# Fitting a minibinder to a bacterial START domain

The surface this binder covers has two main parts: a helix rich in alanine and leucine, and the exposed edge of a neighboring β-sheet. They belong to a Coenzyme Q-binding protein COQ10 START domain-containing protein from Streptomyces hundungensis.

The target: MARRLSSVELDFAESAPVRLTFTTRLAAAPGPVYRALAEEVADTPLWFPSVAAARPLDGGAGREVSLRGGVFFRETIMARDPGARYAYRIDETNAPCVKALLEDWRLRPASSGTAVRWTMAGEGPALFRLAMRAAGPGIGHSFKGAMRKLDRHLAGTRTP

The starting binder, 74 residues long: DDDDADDEIAALLALLVKLFEAFGGEVDPAAVAEAIDALRNGEPPPPFYIDYYDDDDDEVRLLFDEELRRRRRR

Folding the sequences together gives this model.
């Protein structure tokens, strides 16, 4: 059943009672990584296997995302800093037991490529906290796989 | 009561199935056991913050490390 979540602000990325952060490096530069995340939203399923479908809403001020398994999110974009940050709050979902959720992507240029940090910040009852704690390693594995696929996706070029 | 705890354990397992369907991969078996024990004993977990960084890439870890140092300071 779809539910409205609490309307949190960007500082929830640092203040949420549940926070999972995942970091890795991509060979691609920060600009292309940012554009894939923030602008090429409909292409997300090509590199993020957990995502079954994604589309921008309201000229990019929002998103709608469906995950494998049937969970969906309707989101408001909270930060759009090219090459540096893309963050969104989940406003509506059919995911059970969650009261608030925000995802925060941070990008930093590294000596080669891009350092990426993805934060899932949330609030919910004990069941939500226990489930997220138990699922963290699996989510992290999925993140690293998605980032490798994104890097391959961005490296792909037509043969001249 | 065992019936109440069993209902909560079933709810936890149902949530984990949804997360597995979405993300794949494995759940941490020790964390599942801790969660089940917490439900049986009526002890909800505290708020938590867990960083999953790439062990093989010190530069990436250090680029974001200022936040980690502040959170780990004693």
């Amino acid at each position: 059943m779809a539910r409205r979540l609490s309307s949190v602000e960007l500082d929830f990325a640092e203040s949420a009672p549940v926070r999972l952060t995942f970091t890795t490096r991509l060979a691609a530069a920060p600009g292309p990584v940012y554009r894939a995340l923030a602008e090429e939203v409909a292409d997300t399923p090509l590199w993020f296997p957990s995502v079954a479908a994604a589309r921008p809403l309201d000229g990019g001020a929002g998103r709608e995302v469906s995950l494998r398994g049937g969970v969906f999110f309707r989101e408001t974009i909270m930060a759009r800093d090219p090459g540096a940050r893309y963050a969104y709050r989940i406003d509506e979902t059919n995911a059970p037991c969650v009261k608030a959720l925000l995802e925060d992507w941070r990008l930093r240029p590294a000596s080669s490529g891009t350092a990426v940090r993805w934060t899932m910040a949330g609030e919910g009852p004990a069941l939500f906290r226990l489930a997220m704690r138990a699922a963290g390693p699996g989510i992290g594995h999925s993140f690293k796989g998605a980032m490798r696929k994104l890097d391959r996706h961005l490296a792909g070029t037509r043969t001249p | 009561d065992d019936d109440d705890a069993d209902d909560e354990i079933a709810a936890l397992l149902a949530l984990l199935v949804k997360l597995f369907e979405a993300f794949g991969g494995e759940v941490d078996p020790a964390a599942v056991a801790e969660a089940i024990d917490a439900l049986r004993n009526g002890e909800p977990p505290p708020p938590f913050y867990i960083d999953y960084y790439d062990d093989d890439d010190d530069e990436v870890r250090l680029l974001f490390d200022e936040e980690l140092r502040r959170r780990r300071r004693r």

The binder's first two helices lie against the target's helix, its single strand pairs with the sheet edge, and its third helix rests on the sheet. All structures here are computed, and each edit's effect is inferred from how a model rates the interface, with nothing measured. Each mutant carries one edit and is compared with the parent, the best design so far.

## Along the target's helix

Pro45Val changes the loop leading into the binder's strand. The proline touches the target's Ala126, Arg129 and Leu130, with a backbone hydrogen bond to Arg129. Predicted binding is stronger, and this mutant becomes the parent. Valine keeps the hydrogen bond and the packing against Arg129 and Leu130. It gains no new partner, so the benefit may come from freeing the backbone of proline's ring while staying compact and nonpolar.

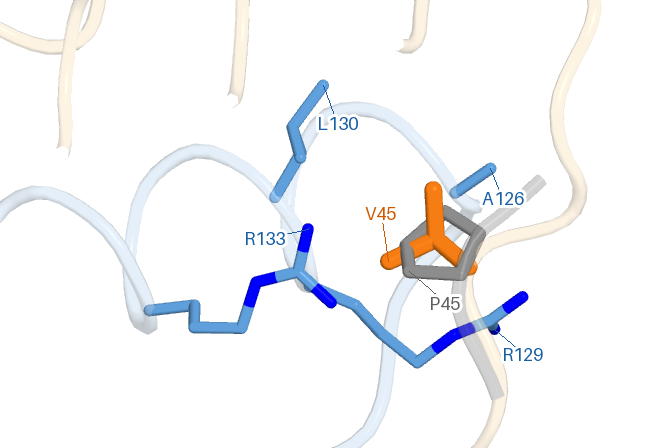
Pro45Val beside the target's Ala126, Arg129, Leu130 and Arg133, with the old side chain gray, the new one orange and target residues blue. Dashes in these pictures mark polar contacts in a single prediction; only those that persist from model to model count as bonds in the text.

Phe20Leu, in the binder's first helix, replaces a ring that rests on the target's Ala135. The prediction is essentially unchanged, and Phe20 stays. Leucine reaches the same alanine, suggesting that this small nonpolar contact has no need of an aromatic ring.

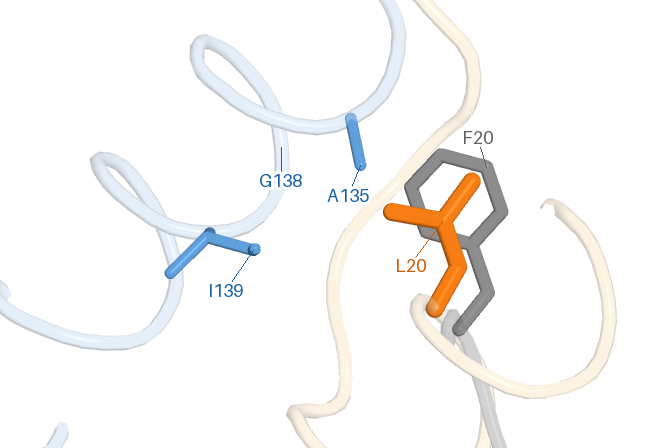
Phe20Leu with the target's Ala135, Gly138 and Ile139.

## Where the strand meets the helix

Phe48Tyr adds a hydroxyl near the start of the binder's strand. Phe48 makes backbone hydrogen bonds with the target's Pro17 and Arg19, while its ring sits among Val18, Leu20, Arg129, Met132 and Arg133. The mutant comes out behind in the prediction. Tyrosine preserves the backbone pairing but packs only against Leu20 and Arg133. A longer side chain with a polar tip probably fits poorly between sheet and helix.

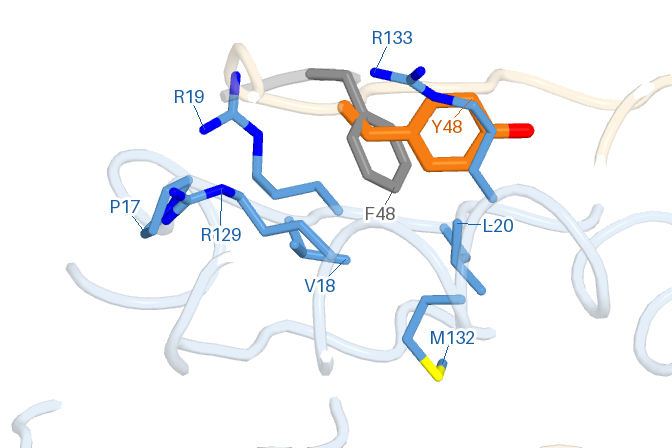
Phe48Tyr among the target's Val18, Leu20, Arg129, Met132 and Arg133.

Val45Trp puts a large ring system in the binder's loop, where valine touches the target's Arg129 and Leu130. Predicted binding weakens. Tryptophan retains both contacts and even adds Arg133, but the first helix shifts, with the binder's Phe20 leaving the target's Ala135. The extra bulk may disturb how the rest of the binder sits.

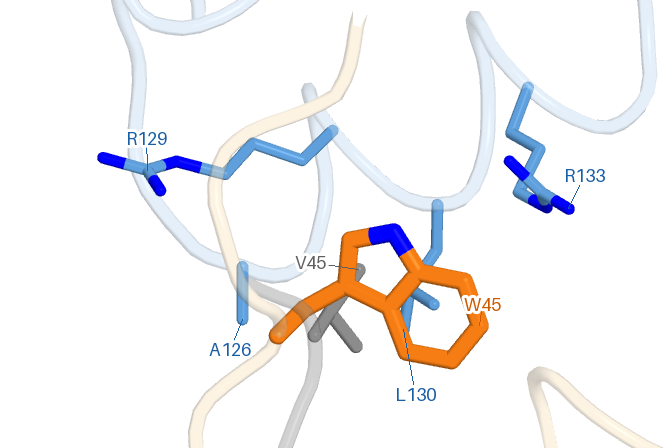
Val45Trp next to the target's Arg129, Leu130 and Arg133.

## The far end of the sheet edge

Tyr52Thr shortens a binder strand residue that pairs through its backbone with the target's Thr21 and Thr23 and packs against Phe22, Gly136 and Pro137. Modelled binding is weaker. Threonine merely grazes Thr21, and the backbone pairing here is gone. The binder's Tyr53 moves onto Phe22 and Pro137, apparently without making up the loss. The original ring likely helps hold this end of the strand in place.

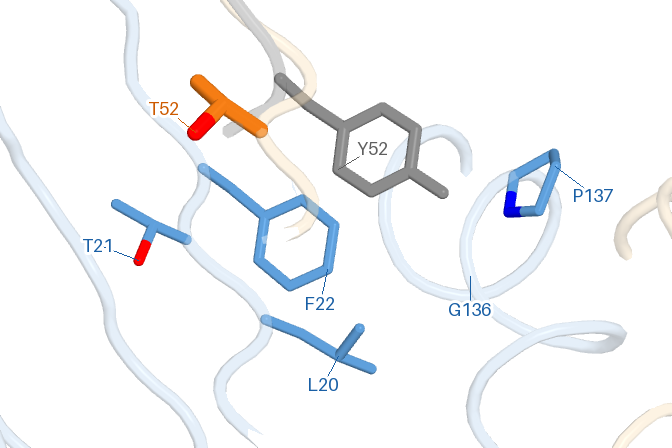
Tyr52Thr with the target's Thr21, Phe22, Gly136 and Pro137.

Asp54Gly removes a side chain in the following binder loop that only brushes the target's Thr23 and Lys144. This mutant falls behind the parent in the prediction. Glycine brushes the same residues, so local contacts offer little explanation. A floppier loop, or the loss of negative charge near Lys144, could be responsible.

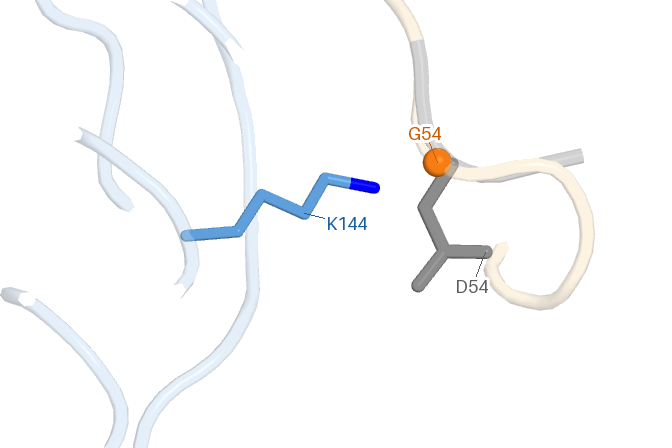
Asp54Gly near the target's Lys144.

## The face of the sheet

Arg71Tyr alters the binder's third helix, where the arginine forms a salt bridge with the target's Glu14 and lies near the similarly charged Arg106. Predicted binding is far weaker. The model cannot settle on a reliable placement for the binder, so there are no new contacts to interpret. Tyrosine cannot form the salt bridge, but that alone may not explain so large a drop.

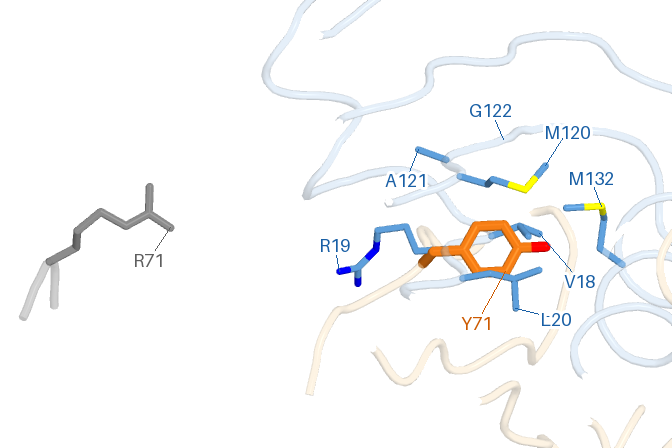
Arg71Tyr overlaid on the parent's pose, with the target's Val18, Arg19, Leu20, Met120 and Met132.

Glu59Arg reverses a charge earlier in that helix. The glutamate forms a salt bridge with the target's Arg25, touches Ala110 and hydrogen-bonds to Ser111. The prediction hardly moves, and the parent is kept. Arginine finds no lasting partner, while the binder's Asp54 picks up a salt bridge to the target's Lys144. Either that compensates, or the glutamate's exposed contacts were worth little.

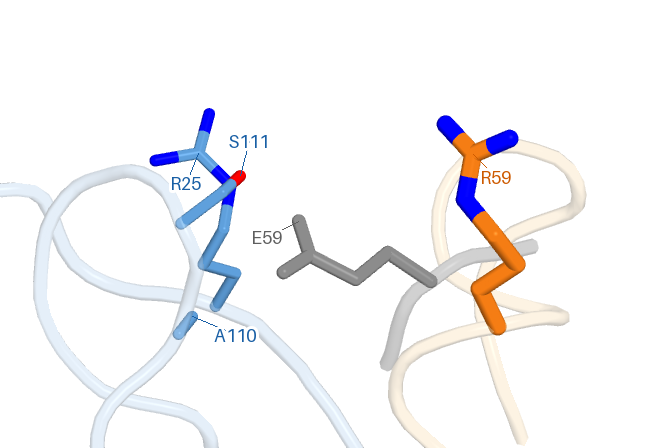
Glu59Arg beside the target's Arg25, Ala110 and Ser111.

## The patch around Ile139 and the polar rim

Phe23Ala removes a ring from the binder's first helix that packs against the target's Met120 and Ile139, alongside a backbone hydrogen bond to Ser142. The mutant comes out behind in the prediction. Alanine keeps Ile139 and the hydrogen bond but cannot reach Met120, probably leaving a nonpolar hollow underfilled.

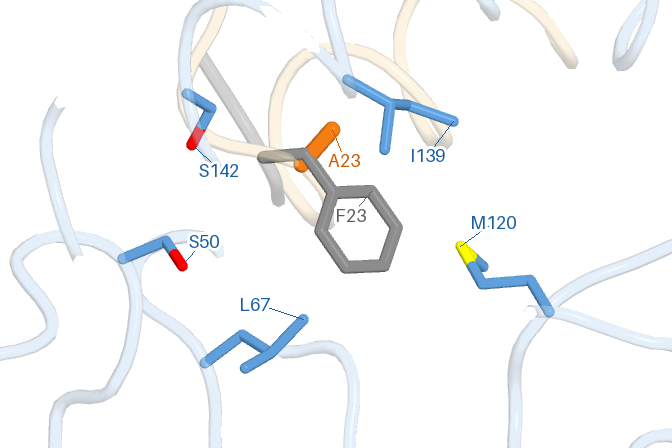
Phe23Ala with the target's Ser50, Leu67, Met120, Ile139 and Ser142.

Phe23Lys swaps that same ring, with its Met120 and Ile139 contacts, for a long, charged chain. Computed binding is again weaker. Lysine still touches Ile139 and forms a salt bridge with the target's Glu103, yet it too loses Met120. Together, the two mutants suggest that nonpolar bulk is worth more here than an ion pair.

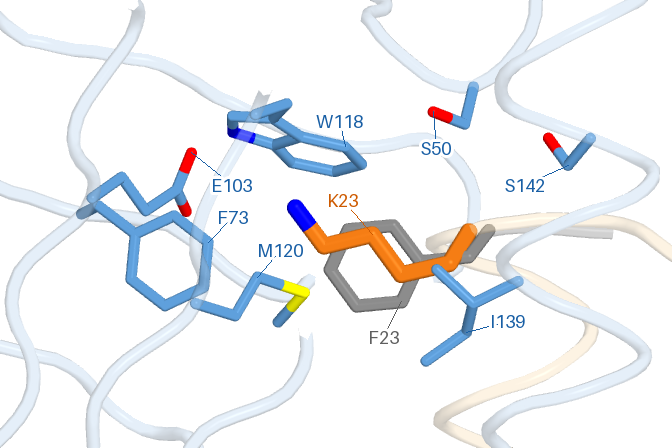
Phe23Lys with the target's Glu103, Trp118, Met120, Ile139 and Ser142.

Glu59Ala trims the binder glutamate that engages the target's Arg25, Ala110 and Ser111. It finishes about level with the parent in the prediction and is not carried forward. Alanine makes no consistent contact, and the salt bridge from the binder's Asp54 to the target's Lys144 appears again. With charge reversal and removal both tolerated, this position looks dispensable.

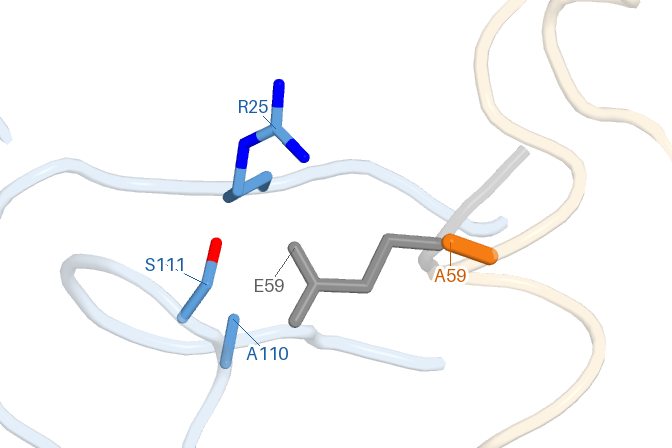
Glu59Ala beside the target's Arg25, Ala110 and Ser111.

## The helix from Leu127 to Ala134

Val45Arg introduces a positive charge where the binder's valine lies against the target's Arg129 and Leu130. Predicted binding drops sharply. Arginine makes only glancing contact with Arg129, losing both the backbone hydrogen bond and Leu130. Repulsion from the target's Arg129 and Arg133 is a plausible cause, along with the loss of a compact nonpolar fit.

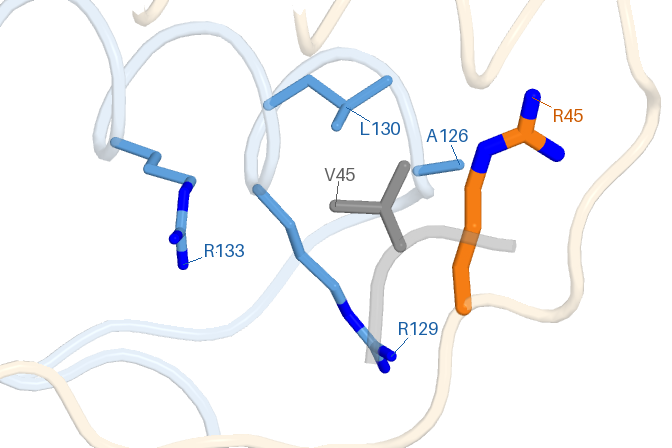
Val45Arg next to the target's Arg129, Leu130 and Arg133.

Ala31Asp changes a small residue in the binder's second helix that sits against the target's Ala134. The prediction puts the mutant behind. Aspartate still touches Ala134, while the binder's Asp28 loses contact with the target's Pro137. Pressing a carboxylate against a methyl group likely costs it water without supplying a polar partner.

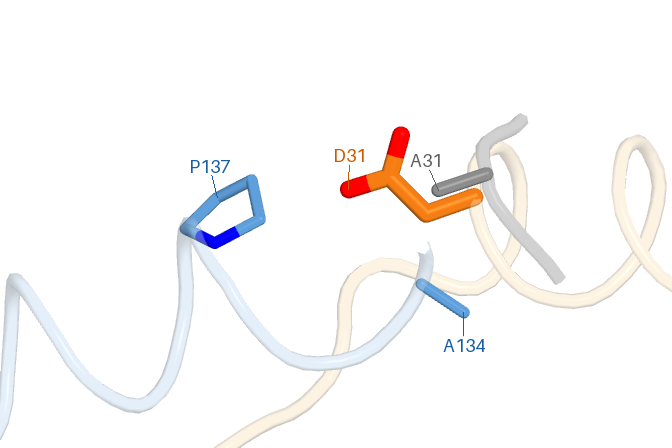
Ala31Asp with the target's Ala134 and Pro137.

Leu12Ala shrinks a side chain in the binder's first helix that spans the target's Leu127, Leu130 and Ala131. Binding is predicted to be much weaker. Alanine reaches only Leu127, and farther along the helix the binder's Leu15, Leu19 and Phe20 also lose contacts. Leu12 appears to be a hydrophobic anchor that seats the whole helix.

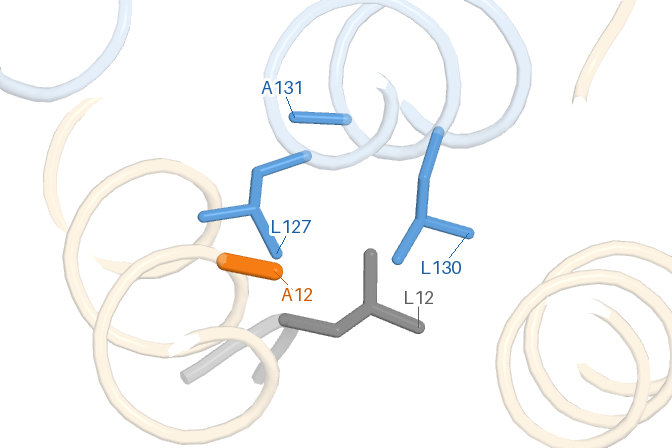
Leu12Ala against the target's Leu127, Leu130 and Ala131.

## The paired strands

Asp51Gly removes a side chain from the binder's strand that leans on the target's Thr21. Predicted binding is about the same, so Asp51 remains. Glycine scarcely meets Thr21, and the binder's Ile50 slips off the target's Leu20. The aspartate seems to add little to a pairing made mainly through the backbone.

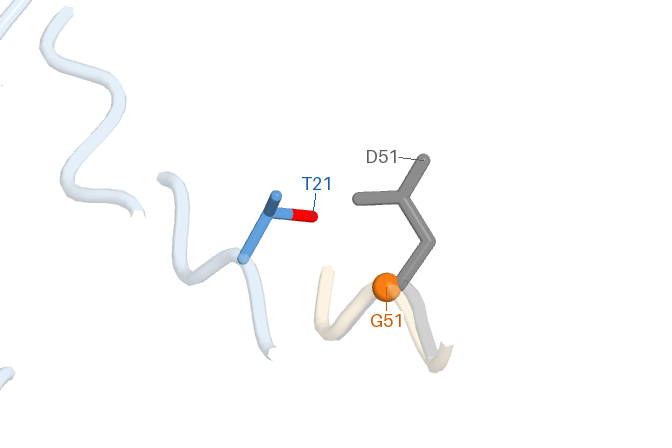
Asp51Gly beside the target's Thr21.

Phe48Val puts a short, branched side chain in place of the binder ring lodged among the target's Val18, Leu20, Arg129, Met132 and Arg133. The mutant comes out ahead in the prediction and becomes the parent. Valine keeps the backbone bonds to Pro17 and Arg19 and touches Val18, Arg129 and Arg133, giving up Leu20 and Met132. The first helix also resettles, bringing the binder's Ala11 onto the target's Leu127 and its Leu15 onto Phe128. Valine favors strand geometry, and since the larger tyrosine fared worse, less crowding may help too.

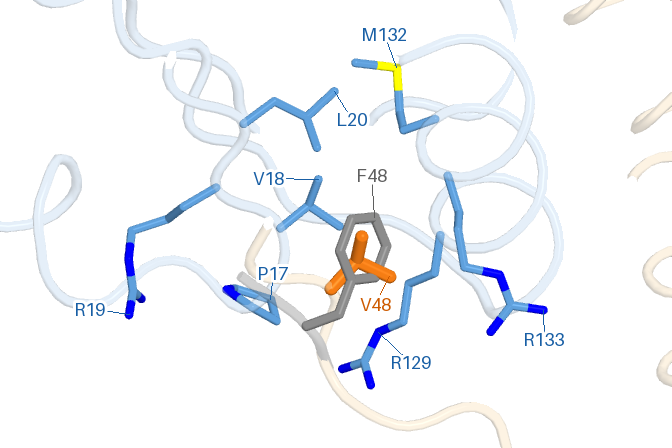
Phe48Val with the target's Pro17, Val18, Arg19, Leu20, Arg129, Met132 and Arg133.

## What this target wants

The best design combines Pro45Val and Phe48Val. Its predicted binding is far stronger than that of the starting binder, and its interface is modelled with confidence.

Its sequence: DDDDADDEIAALLALLVKLFEAFGGEVDPAAVAEAIDALRNGEPVPPVYIDYYDDDDDEVRLLFDEELRRRRRR

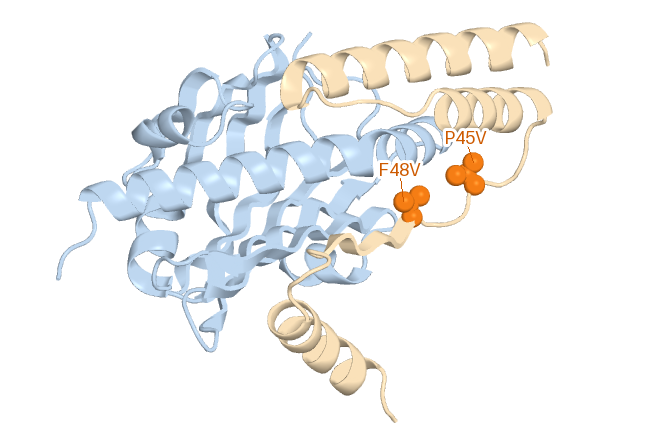
The final complex, with the target pale blue, the binder pale orange and the side chains that differ from the start as orange spheres.

The predictions favor nonpolar side chains sized to their sites along the target's helix. On the binder, that means leucine at 12 over the target's Leu127, Leu130 and Ala131, phenylalanine at 23 beside Ile139, and alanine at 31 against Ala134. Compact valines do best at binder positions 45 and 48, near the target's Arg129 and Arg133.

Along the sheet, they favor continuous backbone pairing, with the binder's Tyr52 covering the target's Phe22 and Pro137. The binder's Asp54 and Arg71, which pair with the target's Lys144 and Glu14 in the final model, are also worth keeping, though the reasons are less certain. Binder positions 20, 51 and 59 tolerate the substitutions tried.

The changes to avoid, by these predictions, are shrinking the anchors at 12, 23 and 52, placing bulky rings at 45 or tyrosine at 48, and introducing charge at 23, 31 or 45.